The target was a DUF7480 domain-containing protein from Yersiniaceae.

Target sequence: MASNSGEGVCFHVPDSKNYQPSLIAINPRDTPPQRLSVVDAPDLTINNGMLCIPPGFYSFPSAGQFIVRYILTSPTDSESPRSVVAGIELSDGQIKNIPLSDAEITR

Starting minibinder sequence: NIEVIRRRGTLVIYFNSLNHVVRIYDEDTDDMWWQFVERRPDSKEISELIEEFYREIREWEASQ

Predicted starting complex, target first:
Amino acid sequence: MASNSGEGVCFHVPDSKNYQPSLIAINPRDTPPQRLSVVDAPDLTINNGMLCIPPGFYSFPSAGQFIVRYILTSPTDSESPRSVVAGIELSDGQIKNIPLSDAEITR
Amino acid sequence: NIEVIRRRGTLVIYFNSLNHVVRIYDEDTDDMWWQFVERRPDSKEISELIEEFYREIREWEASQ
Repeated sequence: MASNSGEGVCFHVPDSKNYQPSLIAINPRDTPPQRLSVVDAPDLTINNGMLCIPPGFYSFPSAGQFIVRYILTSPTDSESPRSVVAGIELSDGQIKNIPLSDAEITR
Repeated sequence: NIEVIRRRGTLVIYFNSLNHVVRIYDEDTDDMWWQFVERRPDSKEISELIEEFYREIREWEASQ
């Protein structure tokens, strides 16, 4: 579940205790599959079960559809990385979740 | 800990054991493709990932 606030675009992360992002990929939905950008060890934190992407980290445009993926790892539970994917749409100052195809989800 | 798990033609395939990410890099084109996997892939699974990489590129090019 994504929301837009003064902290940027934020995603709810259930059961987030001790997890932190190891990788995040933010791309327009129509990005060629061989050109998907990715950030290793992003300078982001999970606070109160929310992973927020501040404007200084990624500047979302006013409109468009995006696929956001992040991989969470735990220093105390090295055998359980978690992969999360979310589709979002920005329009008219609003953000909403959008459904993704099976191929987009399972990647 | 990032490991090269296969080289095939111009492709180098990496696996990161900490976050379970496979990356395919094409030395000829500088293409980069990646996917999350549940575990370190075996030889058959690596071959399937390479086929998926090529298939996704072909499908994208066909849609242009």

Every structure and binding outcome here came from computation rather than measurement.

## Variant 1: D31 and W60

With D to N at position 31 and W to L at position 60, the binder's predicted outlook was far worse than that of the starting design, our first reference. D31 had formed a salt bridge with target R35, while W60, on the helix, had rested against target P32 and P33. The variant could not be placed reliably. Losing either the charge or the broad ring, a natural partner for prolines, may have been responsible.

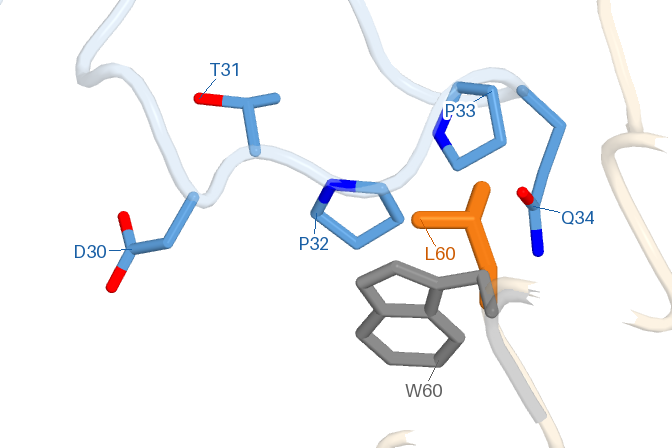
W to L at position 60, overlaid on the reference pose near target P32 and P33, with the old side chain gray, the new orange and target residues blue. In every panel, a dashed line is a polar contact in that particular model; a bond that most other predictions lack is treated as absent in the text.

## Variant 2: H20 and R23

When H to D at position 20 and R to K at position 23 were introduced, the computed verdict was severe impairment. In the reference, H20 lay against target P81 and R23 paired with target D40. No trustworthy complex emerged. Lysine kept the charge, but perhaps its reach fell short, or aspartate suited the nonpolar proline poorly.

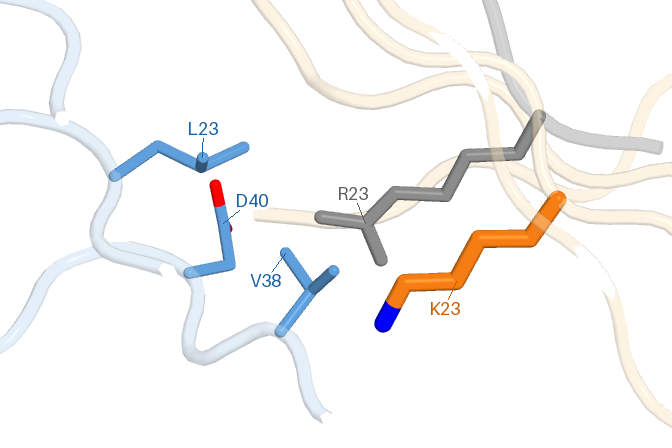
R to K at position 23, beside target L23, V38 and D40.

## Variant 3: M32 and W60

The predicted outcome of M to S at position 32 and W to R at position 60 was a large loss of engagement. M32 had hydrogen-bonded to target Q34 backbone to backbone, which serine could in principle also do. That cast suspicion on removing tryptophan from the target's prolines, although the variant's placement was too uncertain to tell.

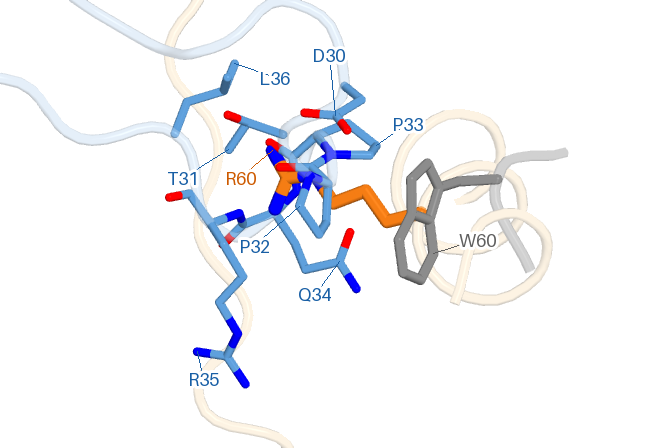
W to R at position 60, overlaid on the reference pose beside target D30 through L36.

## Variant 4: D31 and W60

Next came D to Y at position 31 and W to V at position 60, giving a binder expected to be far looser than the reference. It found no convincing position on the target. Tyrosine lacked the charge that had attracted target R35, and valine was probably too small to cover target P32 and P33.

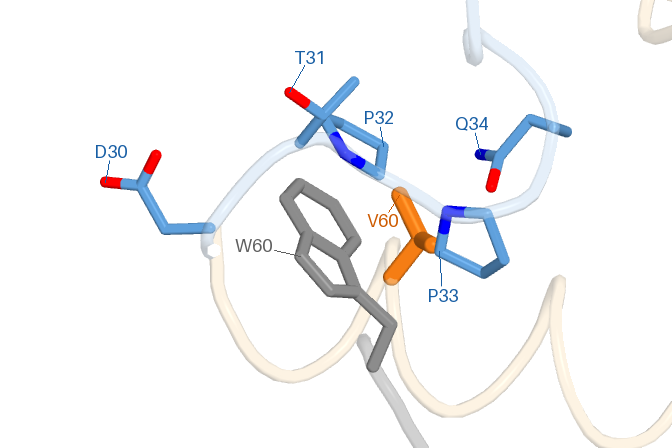
W to V at position 60, overlaid on the reference pose near target P32 and P33.

## Variant 5: H20 and W34

Once H to W at position 20 and W to Y at position 34 were made, the modelled grip was much looser. H20 had touched target P81, while W34 had nestled among target L23, A25, V38 and R69. One ring system grew and the other shrank, and without a dependable complex, contacts could not explain the loss.

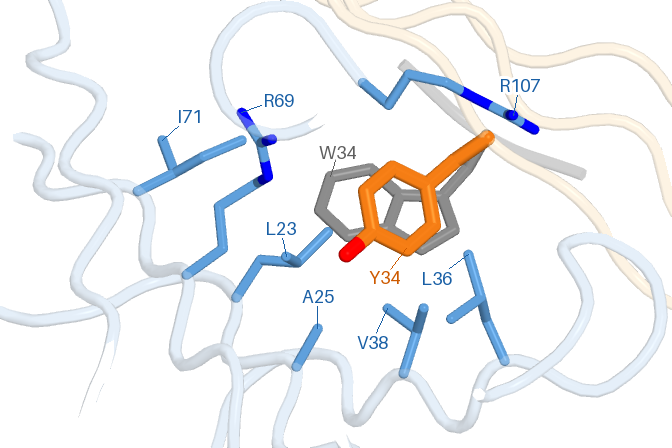
W to Y at position 34, among target L23, A25, V38 and R69.

## Variant 6: N19 and W34

For N to T at position 19 with W to Y at position 34, the predicted outlook was positive. The binder's loop residue N19 had hydrogen-bonded to target S22; threonine instead fitted against target S22, L23 and I71, plausibly helped by its methyl group. Y34 gave up target L23, added contact with L36 and R107, and kept the backbone hydrogen bond to R107. Binder L18 also gained contact with target T73.

Both changes entered the reference. Tyrosine's presence here made W20 the likelier problem in variant 5, though T19 might have offset a cost of Y34.

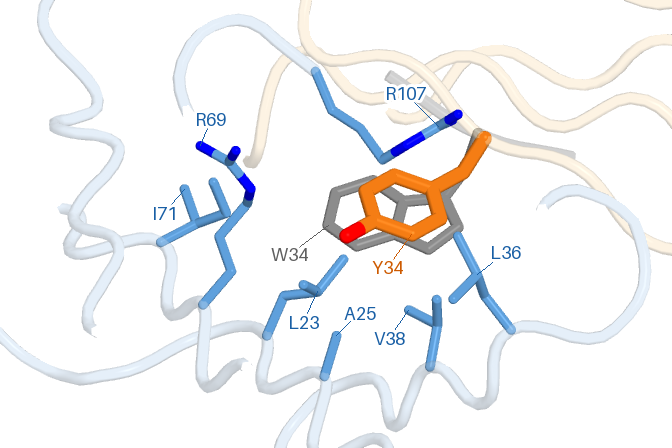
W to Y at position 34, with target A25, L36, V38, R69 and R107.

## Variant 7: F36 and E45

When F to Q at position 36 and E to D at position 45 were introduced, the computed verdict was improvement. F36 had leaned on target I71, P81 and S83. Glutamine kept I71 and hydrogen-bonded to target S83 and the R107 backbone, which the binder's backbone also engaged. This strand position seemed to reward a side chain able to donate and accept hydrogen bonds. Position 45 made no lasting target contact either way, but its effect was not isolated. Both changes were carried into the new reference.

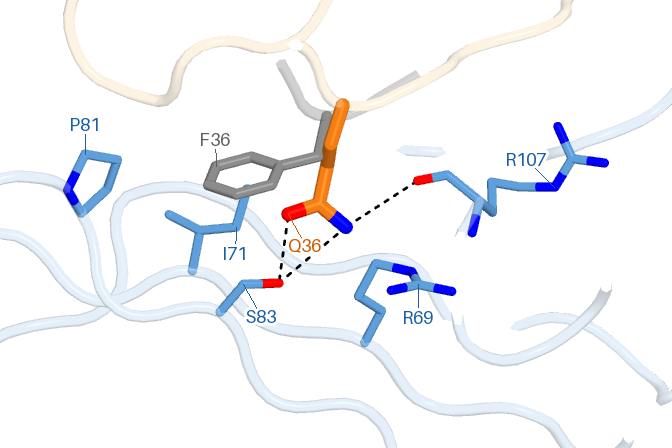
F to Q at position 36, near target I71, S83 and R107.

## Variant 8: L18 and Y34

The modelled result of L to Q at position 18 and Y to R at position 34 was a large loss. Q18 hydrogen-bonded to target S22 and T73, where leucine had simply rested. However, Y34 had hydrogen-bonded to target R69 in the new reference, and arginine put a positive charge beside that residue while abandoning target A25 and L36. Repulsion and poorer packing probably outweighed the new bonds.

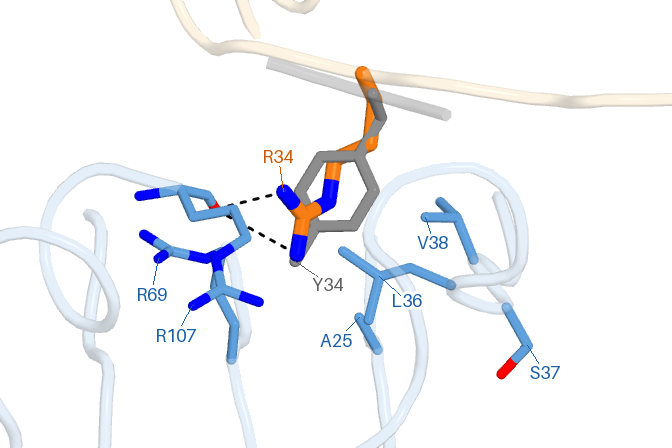
Y to R at position 34, near target V38, R69 and R107.

## Variant 9: N16 and L18

Here the changes were N to R at position 16 and L to K at position 18, and predicted binding was far looser. R16 replaced a hydrogen bond to target D40 with a salt bridge, and K18 still touched target S22 and T73. Those contacts did not explain the drop. Losses elsewhere might have: binder I2 left target D40, and binder Y34 lost its hydrogen bond to target R69.

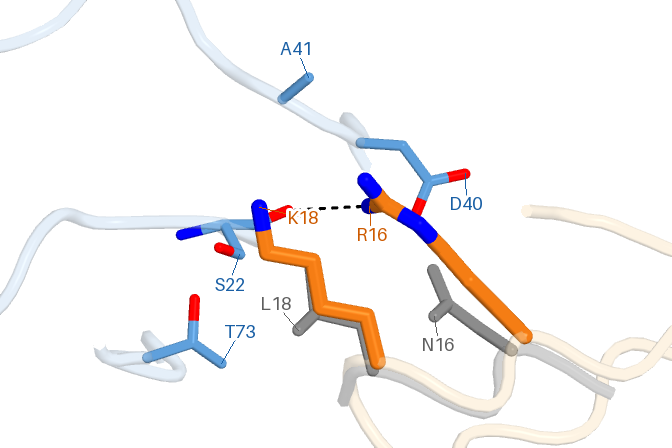
N to R at position 16 and L to K at position 18, near target S22, D40 and T73.

## Variant 10: Y34 and I57

With Y to E at position 34 and I to V at position 57 in place, the binder was expected to grip much more loosely. V57 preserved the contact with target Q34. Of tyrosine's partners, glutamate retained only target V38, and it sat near the like-charged target D40. With both R69 and D40 nearby, this part of the target seemed inhospitable to either charge.

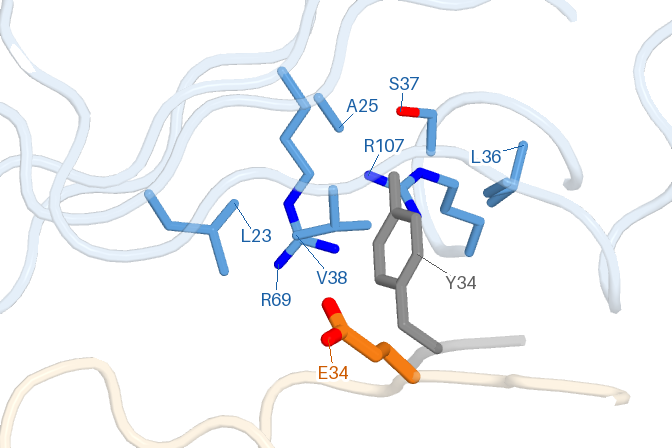
Y to E at position 34, among target A25, L36, V38 and R69.

## Variant 11: L18 and D30

For L to D at position 18 and D to W at position 30, the computed outlook was strongly negative. Leucine had lain against target S22 and T73, whereas aspartate only grazed T73 and P81. Binder D30 had merely brushed target R35, and tryptophan found no steady partner. Backbone hydrogen bonds to target L36 and R107 also disappeared, suggesting disruption beyond the binder's loop.

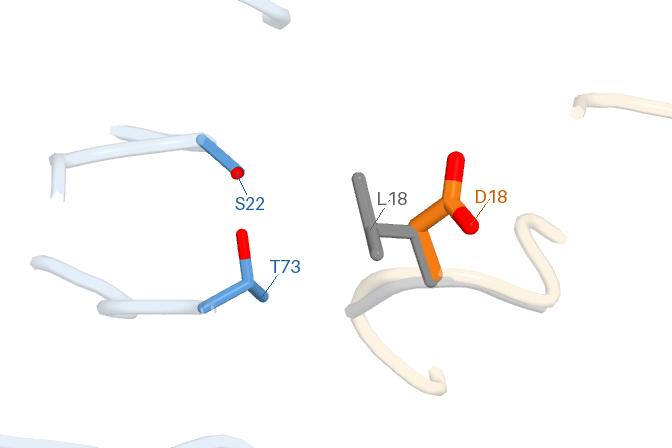
L to D at position 18, beside target S22 and T73.

## Variant 12: R23 and Y34

When R to K at position 23 and Y to K at position 34 went in, the predicted verdict was severe impairment. R23 had engaged target V38 and D40, and Y34 had covered the patch around target A25 and L36. No reliable arrangement was found. Flexible, charged lysine was presumably a poor substitute for the ring, though either change could have hurt.

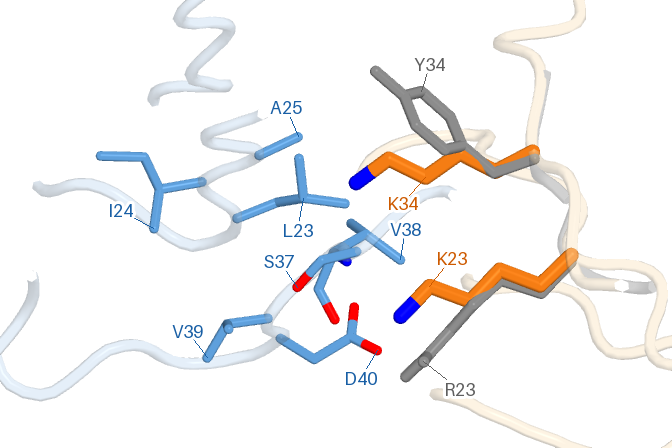
R to K at position 23 and Y to K at position 34, overlaid on the reference pose near target A25, V38 and D40.

## Variant 13: R23 and Y34

The computed outcome of R to I at position 23 and Y to F at position 34 was a loss, though a less drastic one. Isoleucine kept target V38 but surrendered the salt bridge to D40. Phenylalanine preserved most of tyrosine's packing but, lacking the hydroxyl, made no hydrogen bond to target R69. Keeping the ring may have limited the damage.

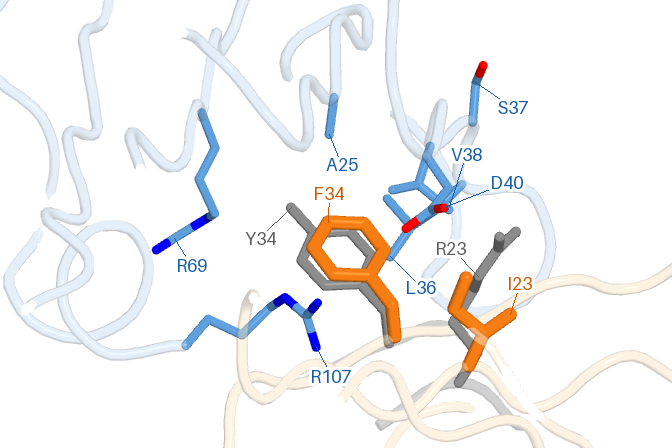
R to I at position 23 and Y to F at position 34, near target V38, D40 and R69.

## Variant 14: D30 and E56

This variant combined D to I at position 30 with E to F at position 56, and was modelled as a far looser binder. Its docking was uncertain. Binder D30 had been peripheral, whereas E56 had touched target P33 and formed a salt bridge with target R107, so losing that bridge seemed the likelier cause.

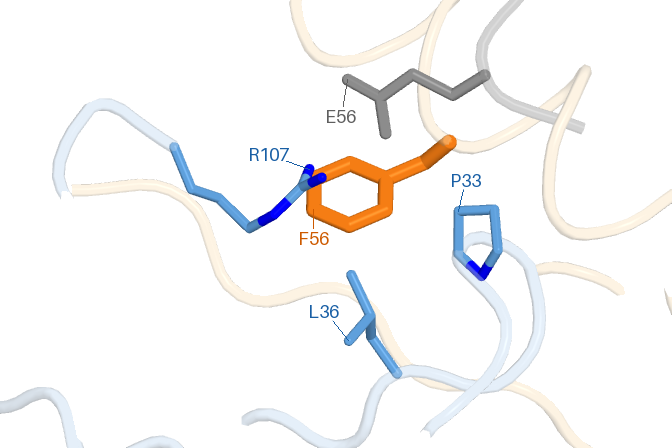
E to F at position 56, overlaid on the reference pose near target P33, L36 and R107.

## Variant 15: Q36 and E56

Once Q to E at position 36 and E to W at position 56 were made, the predicted grip weakened greatly. E36 gained a salt bridge with target R69 but lost glutamine's bonds to the target's R107 backbone. W56 touched target P33 and R107 without the former charge pairing. Binder M32 also exchanged its backbone bonds to target Q34 and L36 for bonding to P33, suggesting that the strand had shifted.

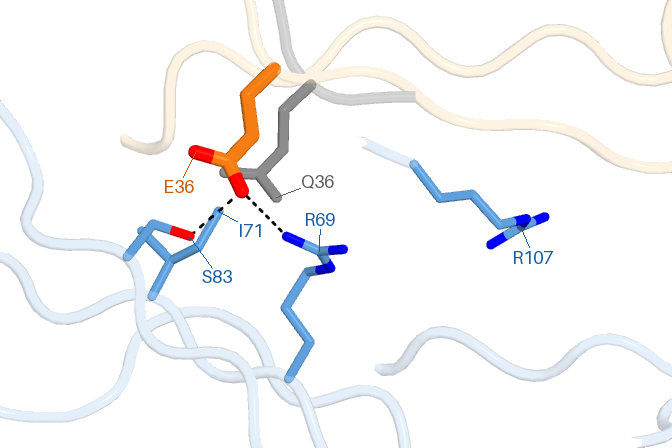
Q to E at position 36, among target R69, I71, S83 and R107.

## Variant 16: V21 and W60

With V to I at position 21 and W to N at position 60, the modelled outlook was sharply negative. I21 kept target L23 and added I71. Asparagine, however, only skimmed the target loop where tryptophan had covered D30, P32 and P33, and binder Y34 lost some packing. As in the earlier replacements of W60, the missing ring was a plausible cause.

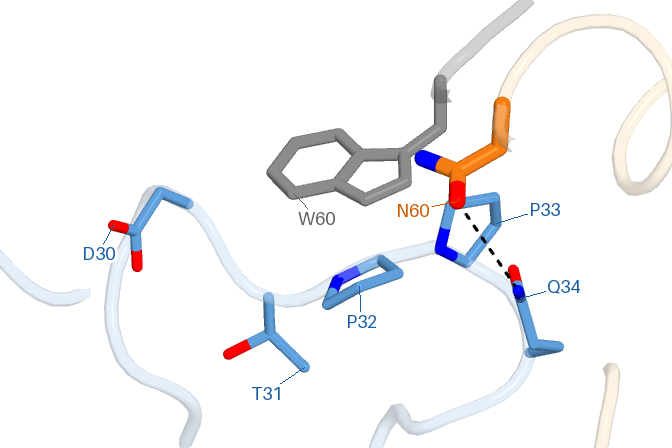
W to N at position 60, beside target D30 through Q34.

## Variant 17: Q36 and E56

When Q to F at position 36 and E to K at position 56 were introduced, the computed verdict was major impairment. Phenylalanine returned to target I71, P81 and S83, sacrificing glutamine's hydrogen bonds. Lysine retained target P33 but lost the salt bridge. Both changes removed links to target R107, which may explain the decline.

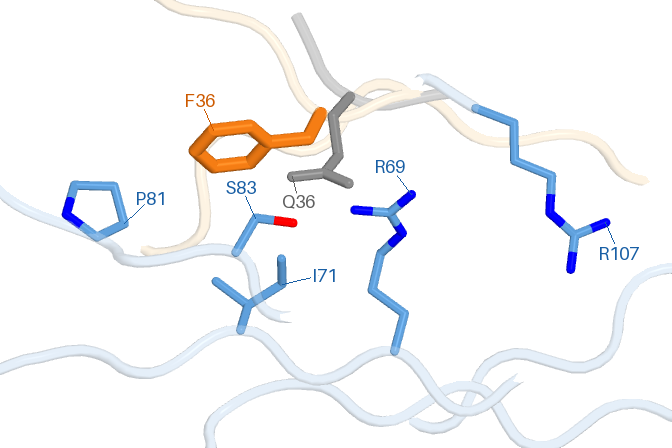
Q to F at position 36, near target I71, P81, S83 and R107.

## The design and its target

Variant 7 was the best overall, predicted to bind far better than the start. It carried N to T at position 19, W to Y at position 34, F to Q at position 36 and E to D at position 45.

Final sequence: NIEVIRRRGTLVIYFNSLTHVVRIYDEDTDDMWYQQVERRPDSKDISELIEEFYREIREWEASQ

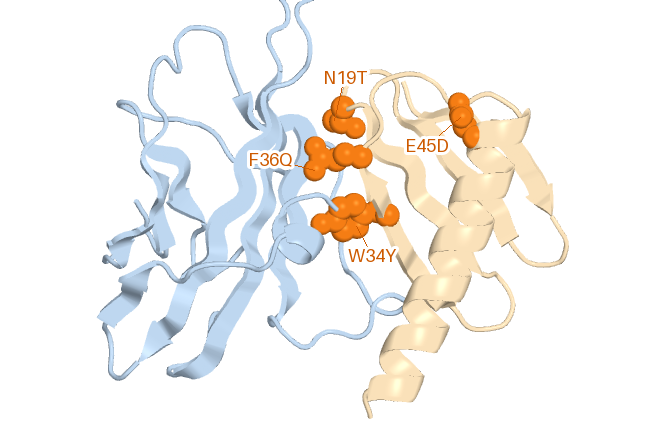
The final complex, with the target pale blue, the binder pale orange and side chains that differ from the start as orange spheres.

Because changes came in pairs, individual preferences remained inferences. The predictions favored a binder strand held by backbone hydrogen bonds at positions 32, 34 and 36. Position 34 suited an aromatic ring over target A25, L36 and V38, with tyrosine also bonding to R69. Position 36 suited a neutral amide reaching target S83 and R107.

Around that strand, they favored tryptophan at 60 against the target's prolines, and leucine at 18 and threonine at 19 near target S22. Complementary charges completed the interface: binder R23 with target D40, binder D31 with target R35, and binder E56 with target R107. The predictions argued against charge at 18 or 34, replacing H20, R23, E56 or W60, and gaining a side-chain contact at the expense of the strand's backbone bonds.